# A helical minibinder on the surface of RelE

The surface we are looking at combines strands, neighbouring loops and parts of helices, and it offers a mixture of tyrosine rings, aliphatic side chains and polar groups. It belongs to the addiction module toxin RelE from Clostridia. A minibinder of 92 residues covers it, mainly with its third helix.

Here is the target: MKVLYNIIYPEQFYSTKIYTHPKFEEELKNILEYSGYKEKFIRMYRQRLKFLEEYQNQCYKKRDWFEILKKTDGLYSMKFKGSKNIRIIFKFTGYNKQNIALLLCTFEEKNSKNNSKSSYKEAINIAEERLDEIRELLD

And here is the starting binder: PSFAEQLNAILERVARTRARMVELVEAGDLAGLERLLDQHLAFGRDEVDPLYDRVKAAGGDPDVEFQALVANAAYPQLKIFLKYWVMVLRRQ

Computed backbone of the complex, before any changes:
Amino acid sequence: MKVLYNIIYPEQFYSTKIYTHPKFEEELKNILEYSGYKEKFIRMYRQRLKFLEEYQNQCYKKRDWFEILKKTDGLYSMKFKGSKNIRIIFKFTGYNKQNIALLLCTFEEKNSKNNSKSSYKEAINIAEERLDEIRELLD
Amino acid sequence: PSFAEQLNAILERVARTRARMVELVEAGDLAGLERLLDQHLAFGRDEVDPLYDRVKAAGGDPDVEFQALVANAAYPQLKIFLKYWVMVLRRQ
């Protein structure tokens, strides 16, 4: 039987409980296209998405893969380690009378300590702006 | 047609609507995009929701019920995308 699920870019995972902001998928494509890292990332991404779909807001208990971002309004980070340290910022929100995980933006965390804090702060701002943009559209 | 065939048709329609959305966004065609959103909302109301209700009412078959959930989820994500791009084009 063919899989009939919502396809999340890159085309490797289907979900009923995970949604993406329109700009998130383009950002992820851009980060991966210049890296040679794409195949390894896709394997980790599929594992993390499967866990997120199963465990939802309890996903943070898998500390290697997820964390709750302190001093934010319920933002989470999905973490990948490897030749690139990719992060995806997401939030649980209501949509169509369901709780969903909404993937908001992605970025590469720099290895330098000076750049790492700046990268997260910038990405959190983008995620919050994107959530504000679409908040009224979610019903 | 079987429930599985109807669910597949929904996903194929959603895929075509997504492709059309991309074309309209790239063209900056707000009126076309607004019409596409209206068509997608009507599709949800007239075809997706009733099929989901019929699958639930038929009961008993977890695989068919699960596929109905998937088809319903695919429709709502594209609805978000359509509404978002309508909003963006309206602001220009």

Every structure and outcome here comes from computational prediction, and none from an experiment. Each step edits the binder that is the running best, and its edits carry forward only if the variant ranks higher.

## Around the target's Tyr95 and Pro22

We begin with K79Q, and as a result of this edit, predicted affinity falls. The binder's Lys79 only grazes the target's Tyr95, and glutamine does the same. Nearby, however, the binder's Pro76 stops resting against that tyrosine, so the cost may be indirect.

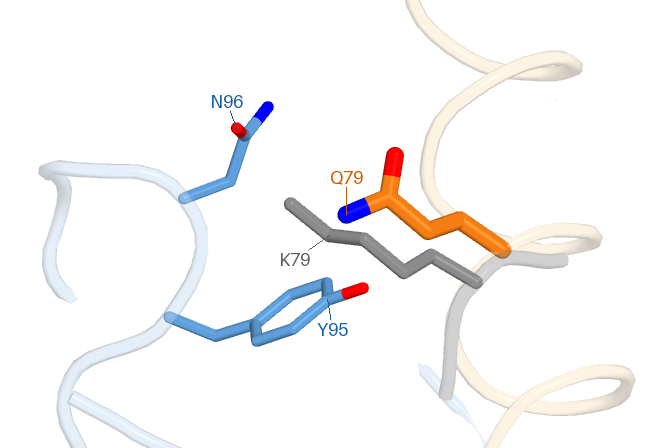
K79Q beside the target's Tyr95 and Asn96, with the old side chain in gray, the new one in orange and target residues in blue. Only one of the repeated predictions is pictured each time, with dashes for its possible hydrogen bonds; the text counts only contacts that most of the models share.

Introducing W85V is predicted to lower binding sharply. The binder's Trp85 lies against the target's Pro22, a familiar pairing of an aromatic face with a proline ring. With valine, the binder cannot be reliably placed, perhaps because so small a side chain covers much less surface.

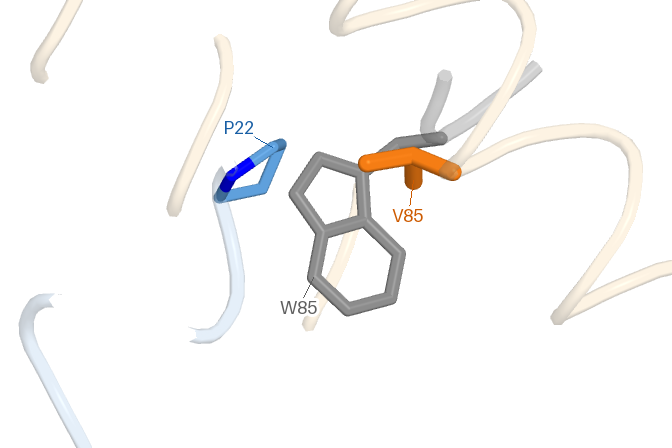
W85V laid onto the earlier pose, with the target's Pro22.

Now consider F66Y+Q77R+I80V, which greatly weakens predicted affinity. In the running best, Phe66 meets the target's Tyr5, while Gln77 and Ile80 share the target's Tyr19. The variant has no dependable bound arrangement, and because the edits arrive together, we cannot divide the blame.

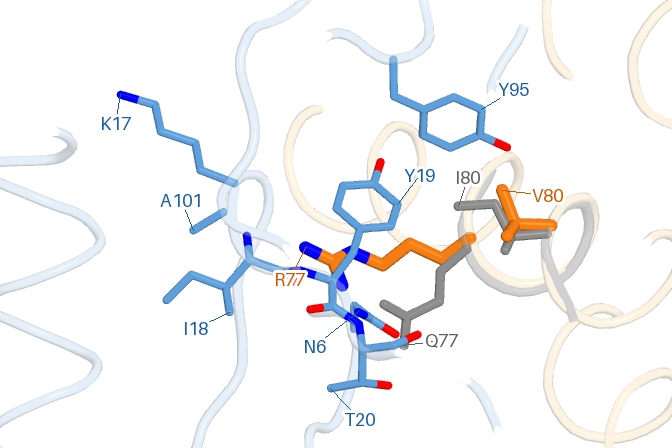
Q77R and I80V on the earlier pose, near target residues including Tyr19, Thr20 and Tyr95.

As a result of I80E, much of the expected affinity is lost. The binder's Ile80 sits among the target's Tyr19, Tyr95 and Leu138, and with glutamate the complex becomes uncertain. Stripping water from a charged group to put it in such greasy company is probably too costly.

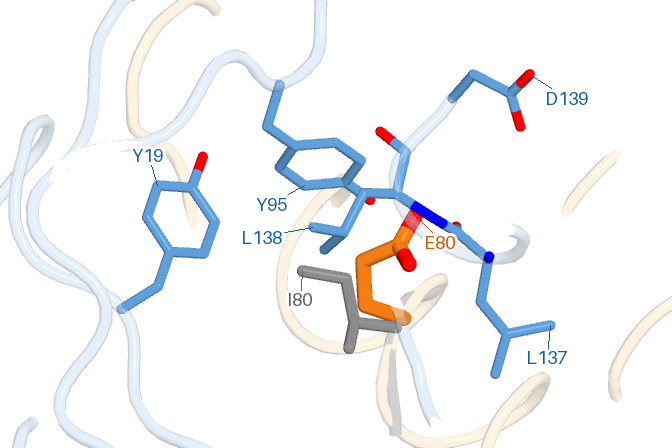
I80E on the earlier pose, with the target's Tyr19, Tyr95, Leu137 and Leu138.

Introducing the opposite charge, I80R, also lowers modelled binding steeply. No trustworthy pose replaces the isoleucine's hydrophobic contacts. Since both charges fare badly, this patch seems to want a nonpolar partner. The starting design is still the running best.

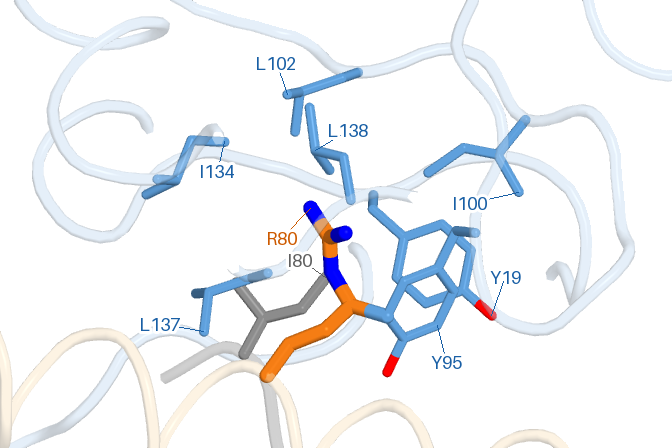
I80R among target residues including Tyr19, Tyr95, Ile134 and Leu138.

## The target's loop and strand from Tyr14 to Thr20

Take Q67H+L69R+A73R next: it improves predicted affinity and becomes the running best. Binder position 67 has no steady contact before or after, and position 69 goes from brushing the target's Thr16 to brushing Tyr14 as well. The conspicuous change is at 73. Alanine rests on the target's Thr16, whereas arginine stretches along Tyr14, Ser15 and Tyr19 and hydrogen bonds to the backbone of Ser15 and Ile18.

Arginine suits such a site, since its long stem can lie against rings while its tip donates hydrogen bonds to carbonyls. But the binder also shifts: its Val22 meets the target's Tyr5, its Lys83 forms a salt bridge with the target's Glu136, and its Trp85 leaves the target's Pro22. The credit for this step belongs to the set.

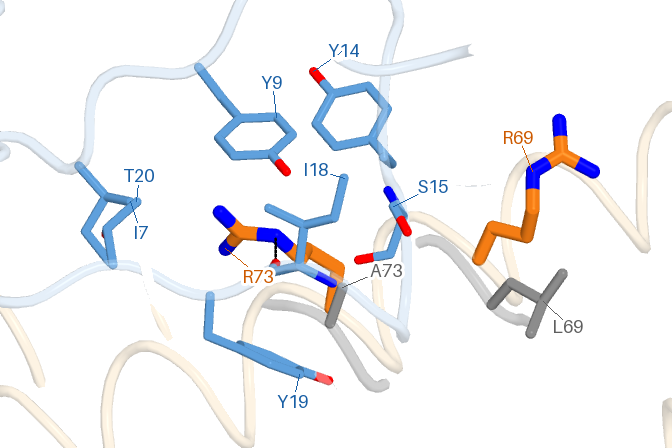
A73R and L69R, with the old binder laid onto the new pose, near the target's Tyr14, Ser15, Ile18 and Tyr19.

As a result of R73I, computed affinity drops a long way. The binder no longer settles convincingly on the target. Isoleucine's side chain cannot make the hydrogen bonds to the target's Ser15 and Ile18, and this single edit suggests that the running best leans heavily on its Arg73.

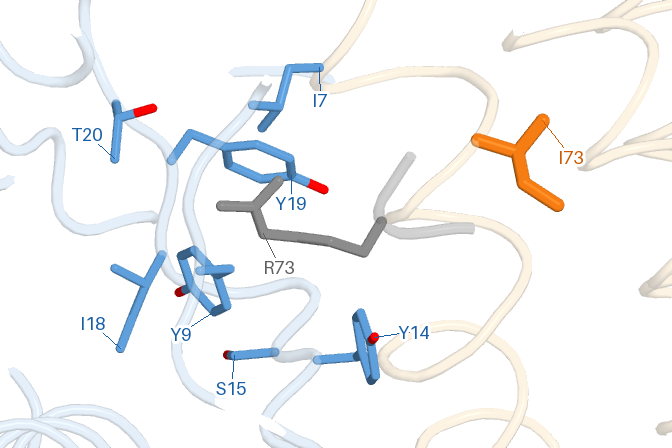
R73I on the earlier pose, with the target's Tyr14, Ser15, Ile18 and Tyr19.

Introducing Q77F is expected to lower binding severely. In the running best, Gln77 lies against the target's Tyr19 and hydrogen bonds to both the backbone and the side chain of Thr20. Phenylalanine yields no reliable complex, plausibly because it adds bulk and leaves those polar groups unanswered.

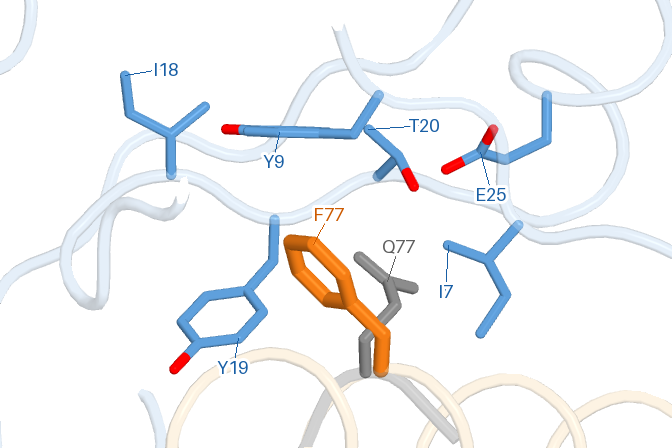
Q77F on the earlier pose, near the target's Ile18, Tyr19, Thr20 and Glu25.

As for R73Q+R91K+Q92I, it weakens predicted affinity greatly, and the pose is unresolved. The binder's Arg91 and Gln92 only skim the target's Glu133 and Met1, respectively. Suspicion therefore falls on position 73, where glutamine is shorter than arginine and uncharged, although this step does not isolate it.

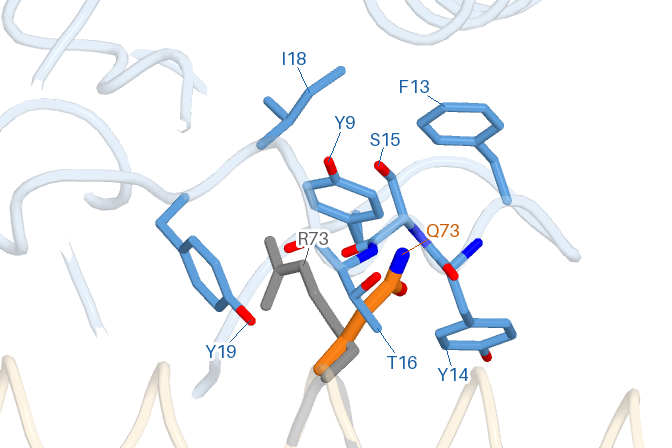
R73Q on the earlier pose, with the target's Tyr14, Ser15, Thr16 and Ile18.

As a result of F66N, predicted affinity is gained, and we have a new running best. The binder's Phe66, which by now leans on the target's Tyr14, gives way to an asparagine with no lasting target contact. Elsewhere, the binder's Arg69 settles against the target's Thr16, its Ile80 regains Leu138, and its Asn72 makes a backbone hydrogen bond to Asn96. Meanwhile its Val22 leaves the target's Tyr5, and its Lys83 loses the salt bridge with Glu136. Removing the ring may let the helix seat itself better overall.

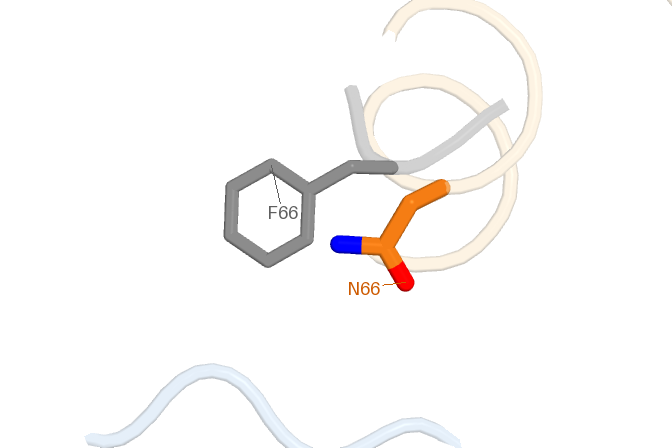
F66N, with the old binder laid onto the new pose and no target residue close enough to draw.

## Around the target's Met1, Pro22 and Glu25, and beyond

Introducing W85E lowers computed binding drastically. The binder's Trp85 now touches the target's Met1, and with glutamate there is no credible placement. As with valine, a large ring is gone. It may matter for that contact or for the binder's own structure, and the contacts cannot tell us which.

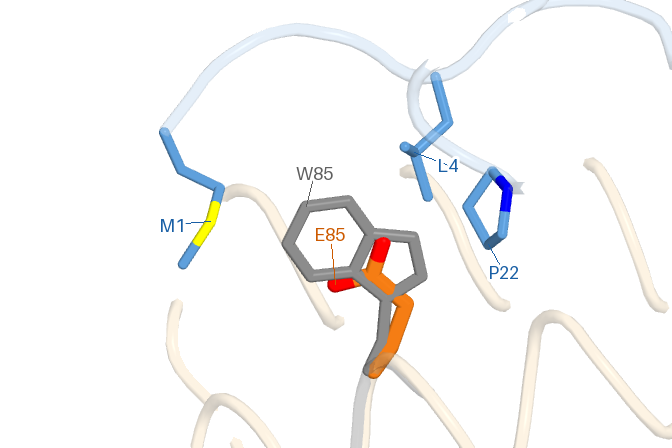
W85E on the earlier pose, with the target's Met1, Leu4 and Pro22.

Consider R45K, which leaves predicted affinity about as it is. Position 45 is on the binder's second helix, and neither side chain engages the target steadily. The swap also preserves the positive charge, so little change makes sense. The running best keeps Arg45.

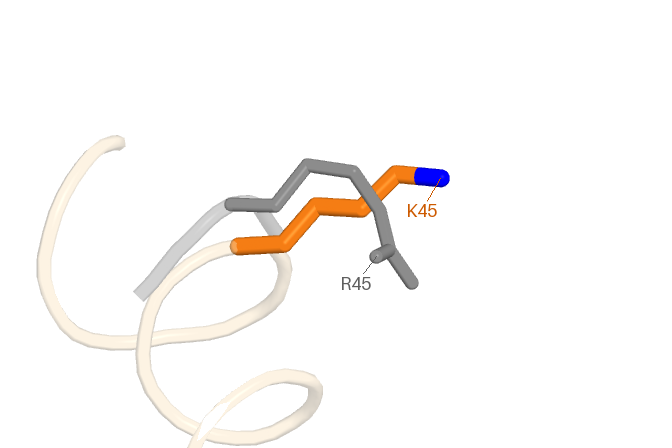
R45K, with no target residue near enough to be shown.

As a result of Y84I, a great deal of modelled affinity is lost. The binder's Tyr84 lies against the target's His21 and Pro22, and isoleucine leaves the docking in doubt. A short, branched side chain probably cannot reproduce the reach and flat face of tyrosine.

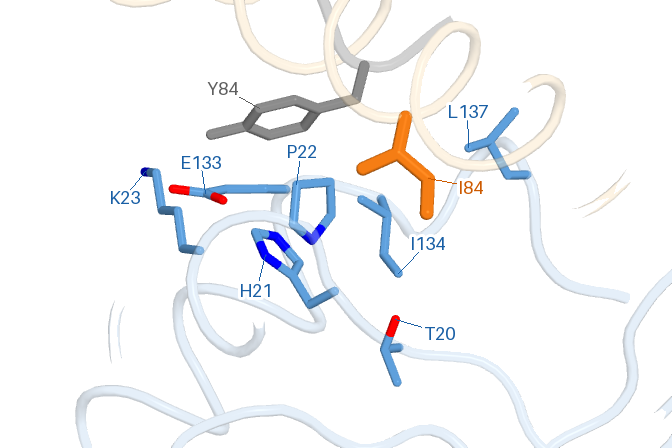
Y84I near target residues including His21, Pro22, Ile134 and Leu137.

Introducing R18I+Y84F+W85Y is predicted to cut binding sharply, with no clear pose remaining. Binder positions 84 and 85 stay aromatic, though one loses a hydroxyl and the other shrinks. On the first helix, the binder gives up Arg18, which rests on the target's Tyr5 and forms a salt bridge with Glu25. Any of these changes could contribute.

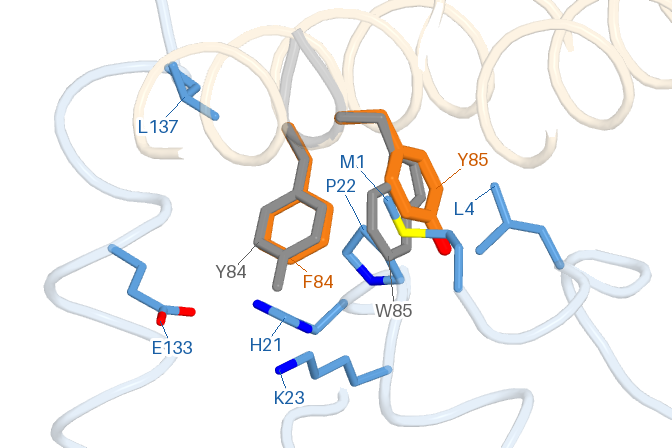
Y84F and W85Y on the earlier pose, near the target's Met1, His21, Pro22 and Leu137.

Now take R18H alone: it weakens expected affinity greatly, and the binder's position becomes uncertain. Histidine is shorter than arginine and mostly neutral, so it is unlikely to keep the salt bridge to the target's Glu25. An edit at binder position 18 can thus be costly without any change at 84 or 85.

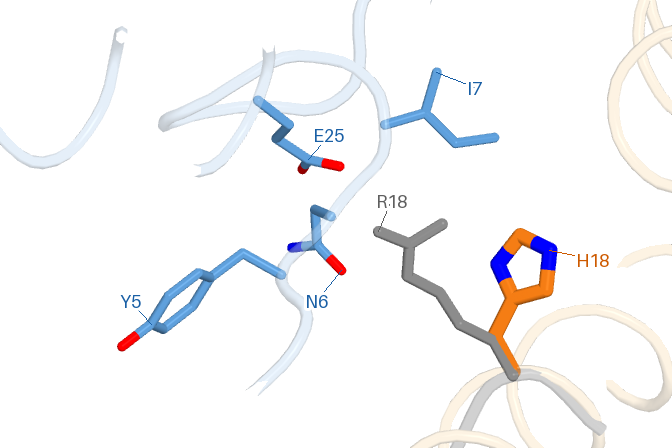
R18H on the earlier pose, with the target's Tyr5, Asn6, Ile7 and Glu25.

## The target's Tyr19 and the patches around it

As a result of R73E, predicted affinity falls steeply. In the running best, Arg73 runs along the target's Ser15, Thr16 and Tyr19 and hydrogen bonds to the backbone of Ile18. Glutamate gives no convincing complex, probably because it presents acceptors where the backbone carbonyl needs a donor.

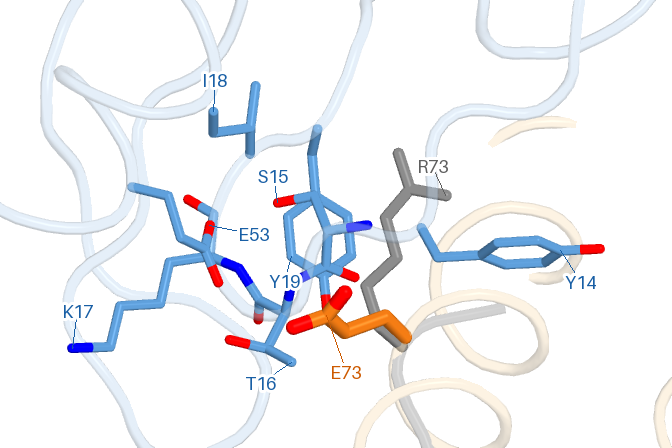
R73E on the earlier pose, near the target's Ser15, Thr16, Ile18 and Tyr19.

Introducing V22I+R73A+W85N lowers modelled binding by a wide margin and leaves the pose undetermined. The binder's Val22 has only a glancing contact with the target's Val3, while the other edits remove the arginine that reaches the target's Ile18 and the tryptophan beside Met1. Both are plausible causes, but neither is isolated, and the starting design does dock with alanine at 73.

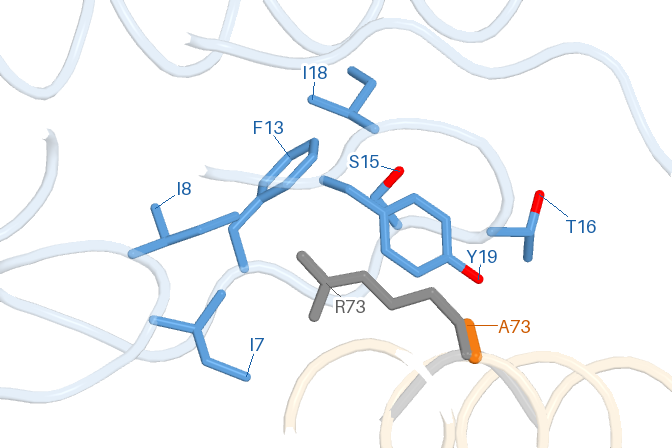
R73A on the earlier pose, with the target's Ser15, Thr16, Ile18 and Tyr19.

Turning to P76N, we see predicted affinity improve, and the edit is carried forward. The binder's Pro76 contacts the target's Tyr19, Tyr95 and Asn96, with a backbone hydrogen bond to Tyr95. Asparagine keeps only the packing against the tyrosines. The binder's Asn72 also loses its bond to the target's Asn96, while its Tyr84 gains Leu137. These contacts do not obviously explain the gain. Proline strains a helix, so replacing it may allow a more comfortable fit.

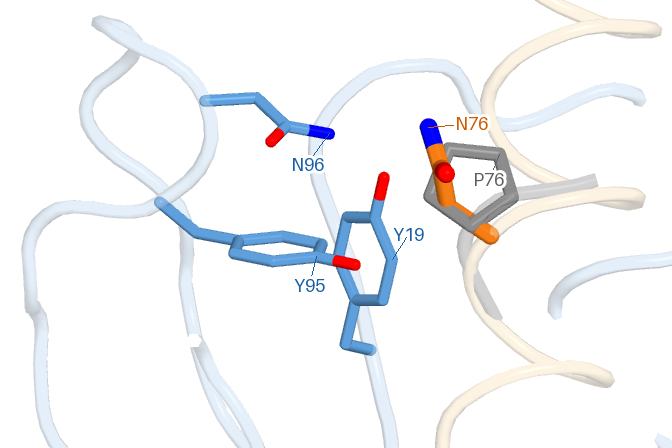
P76N with the target's Tyr19, Tyr95 and Asn96.

As a result of Y84E, computed affinity is sharply reduced. The binder's Tyr84 now spans the target's His21, Pro22 and Leu137, and the glutamate variant cannot be placed with any assurance. Together with the isoleucine result, this suggests that the site prefers a broad aromatic ring.

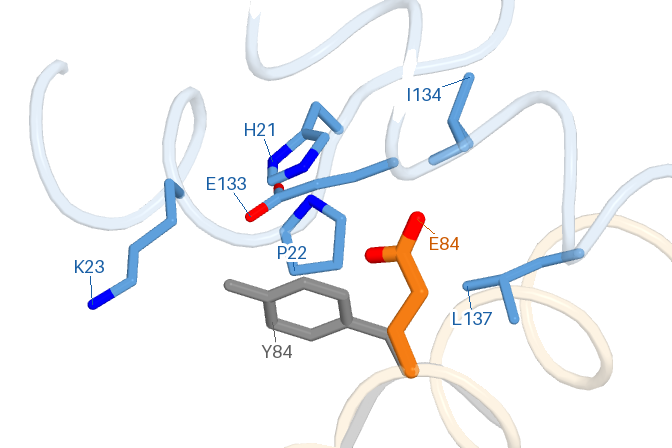
Y84E near target residues including His21, Pro22, Lys23 and Leu137.

## The whole interface

The best design overall carries F66N+Q67H+L69R+A73R+P76N. It ranks far above the start, and its interface is predicted with confidence.

Its sequence is: PSFAEQLNAILERVARTRARMVELVEAGDLAGLERLLDQHLAFGRDEVDPLYDRVKAAGGDPDVENHARVANRAYNQLKIFLKYWVMVLRRQ

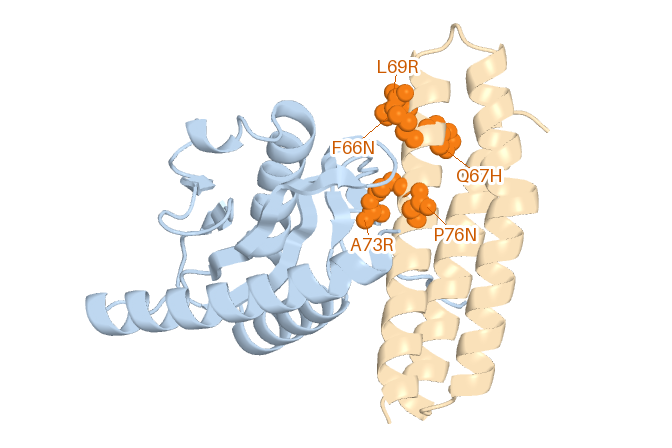
The final complex, with the target in pale blue, the binder in pale orange and the side chains that differ from the start as orange spheres.

So what does this target want? The predictions favor a nonpolar centre on the binder's third helix. Ile80 fits among the target's Tyr19, Tyr95, Ile134 and Leu138, and the binder's aromatic Tyr84 covers the target's His21, Pro22 and Leu137. The binder's Val70, Phe81 and Lys83 add packing, though no step tests them.

Beside that centre, the predictions favor polar side chains with reach. The binder's Gln77 hydrogen bonds to the target's Thr20. Its Arg73 bonds to the target's Ile18 backbone and pairs with Glu11, and its Arg18 forms salt bridges with the target's Glu11 and Glu25. Asparagine is preferred to phenylalanine at binder position 66 and to proline at 76. Lys79 and Trp85 are worth keeping in the binder, even though neither is among the main final contacts.

By the same predictions, the things to avoid in the binder are a charge at 80, the loss of the ring at 84 or 85, a bulky nonpolar group at 77, and shorter substitutes for the arginines at 18 and 73.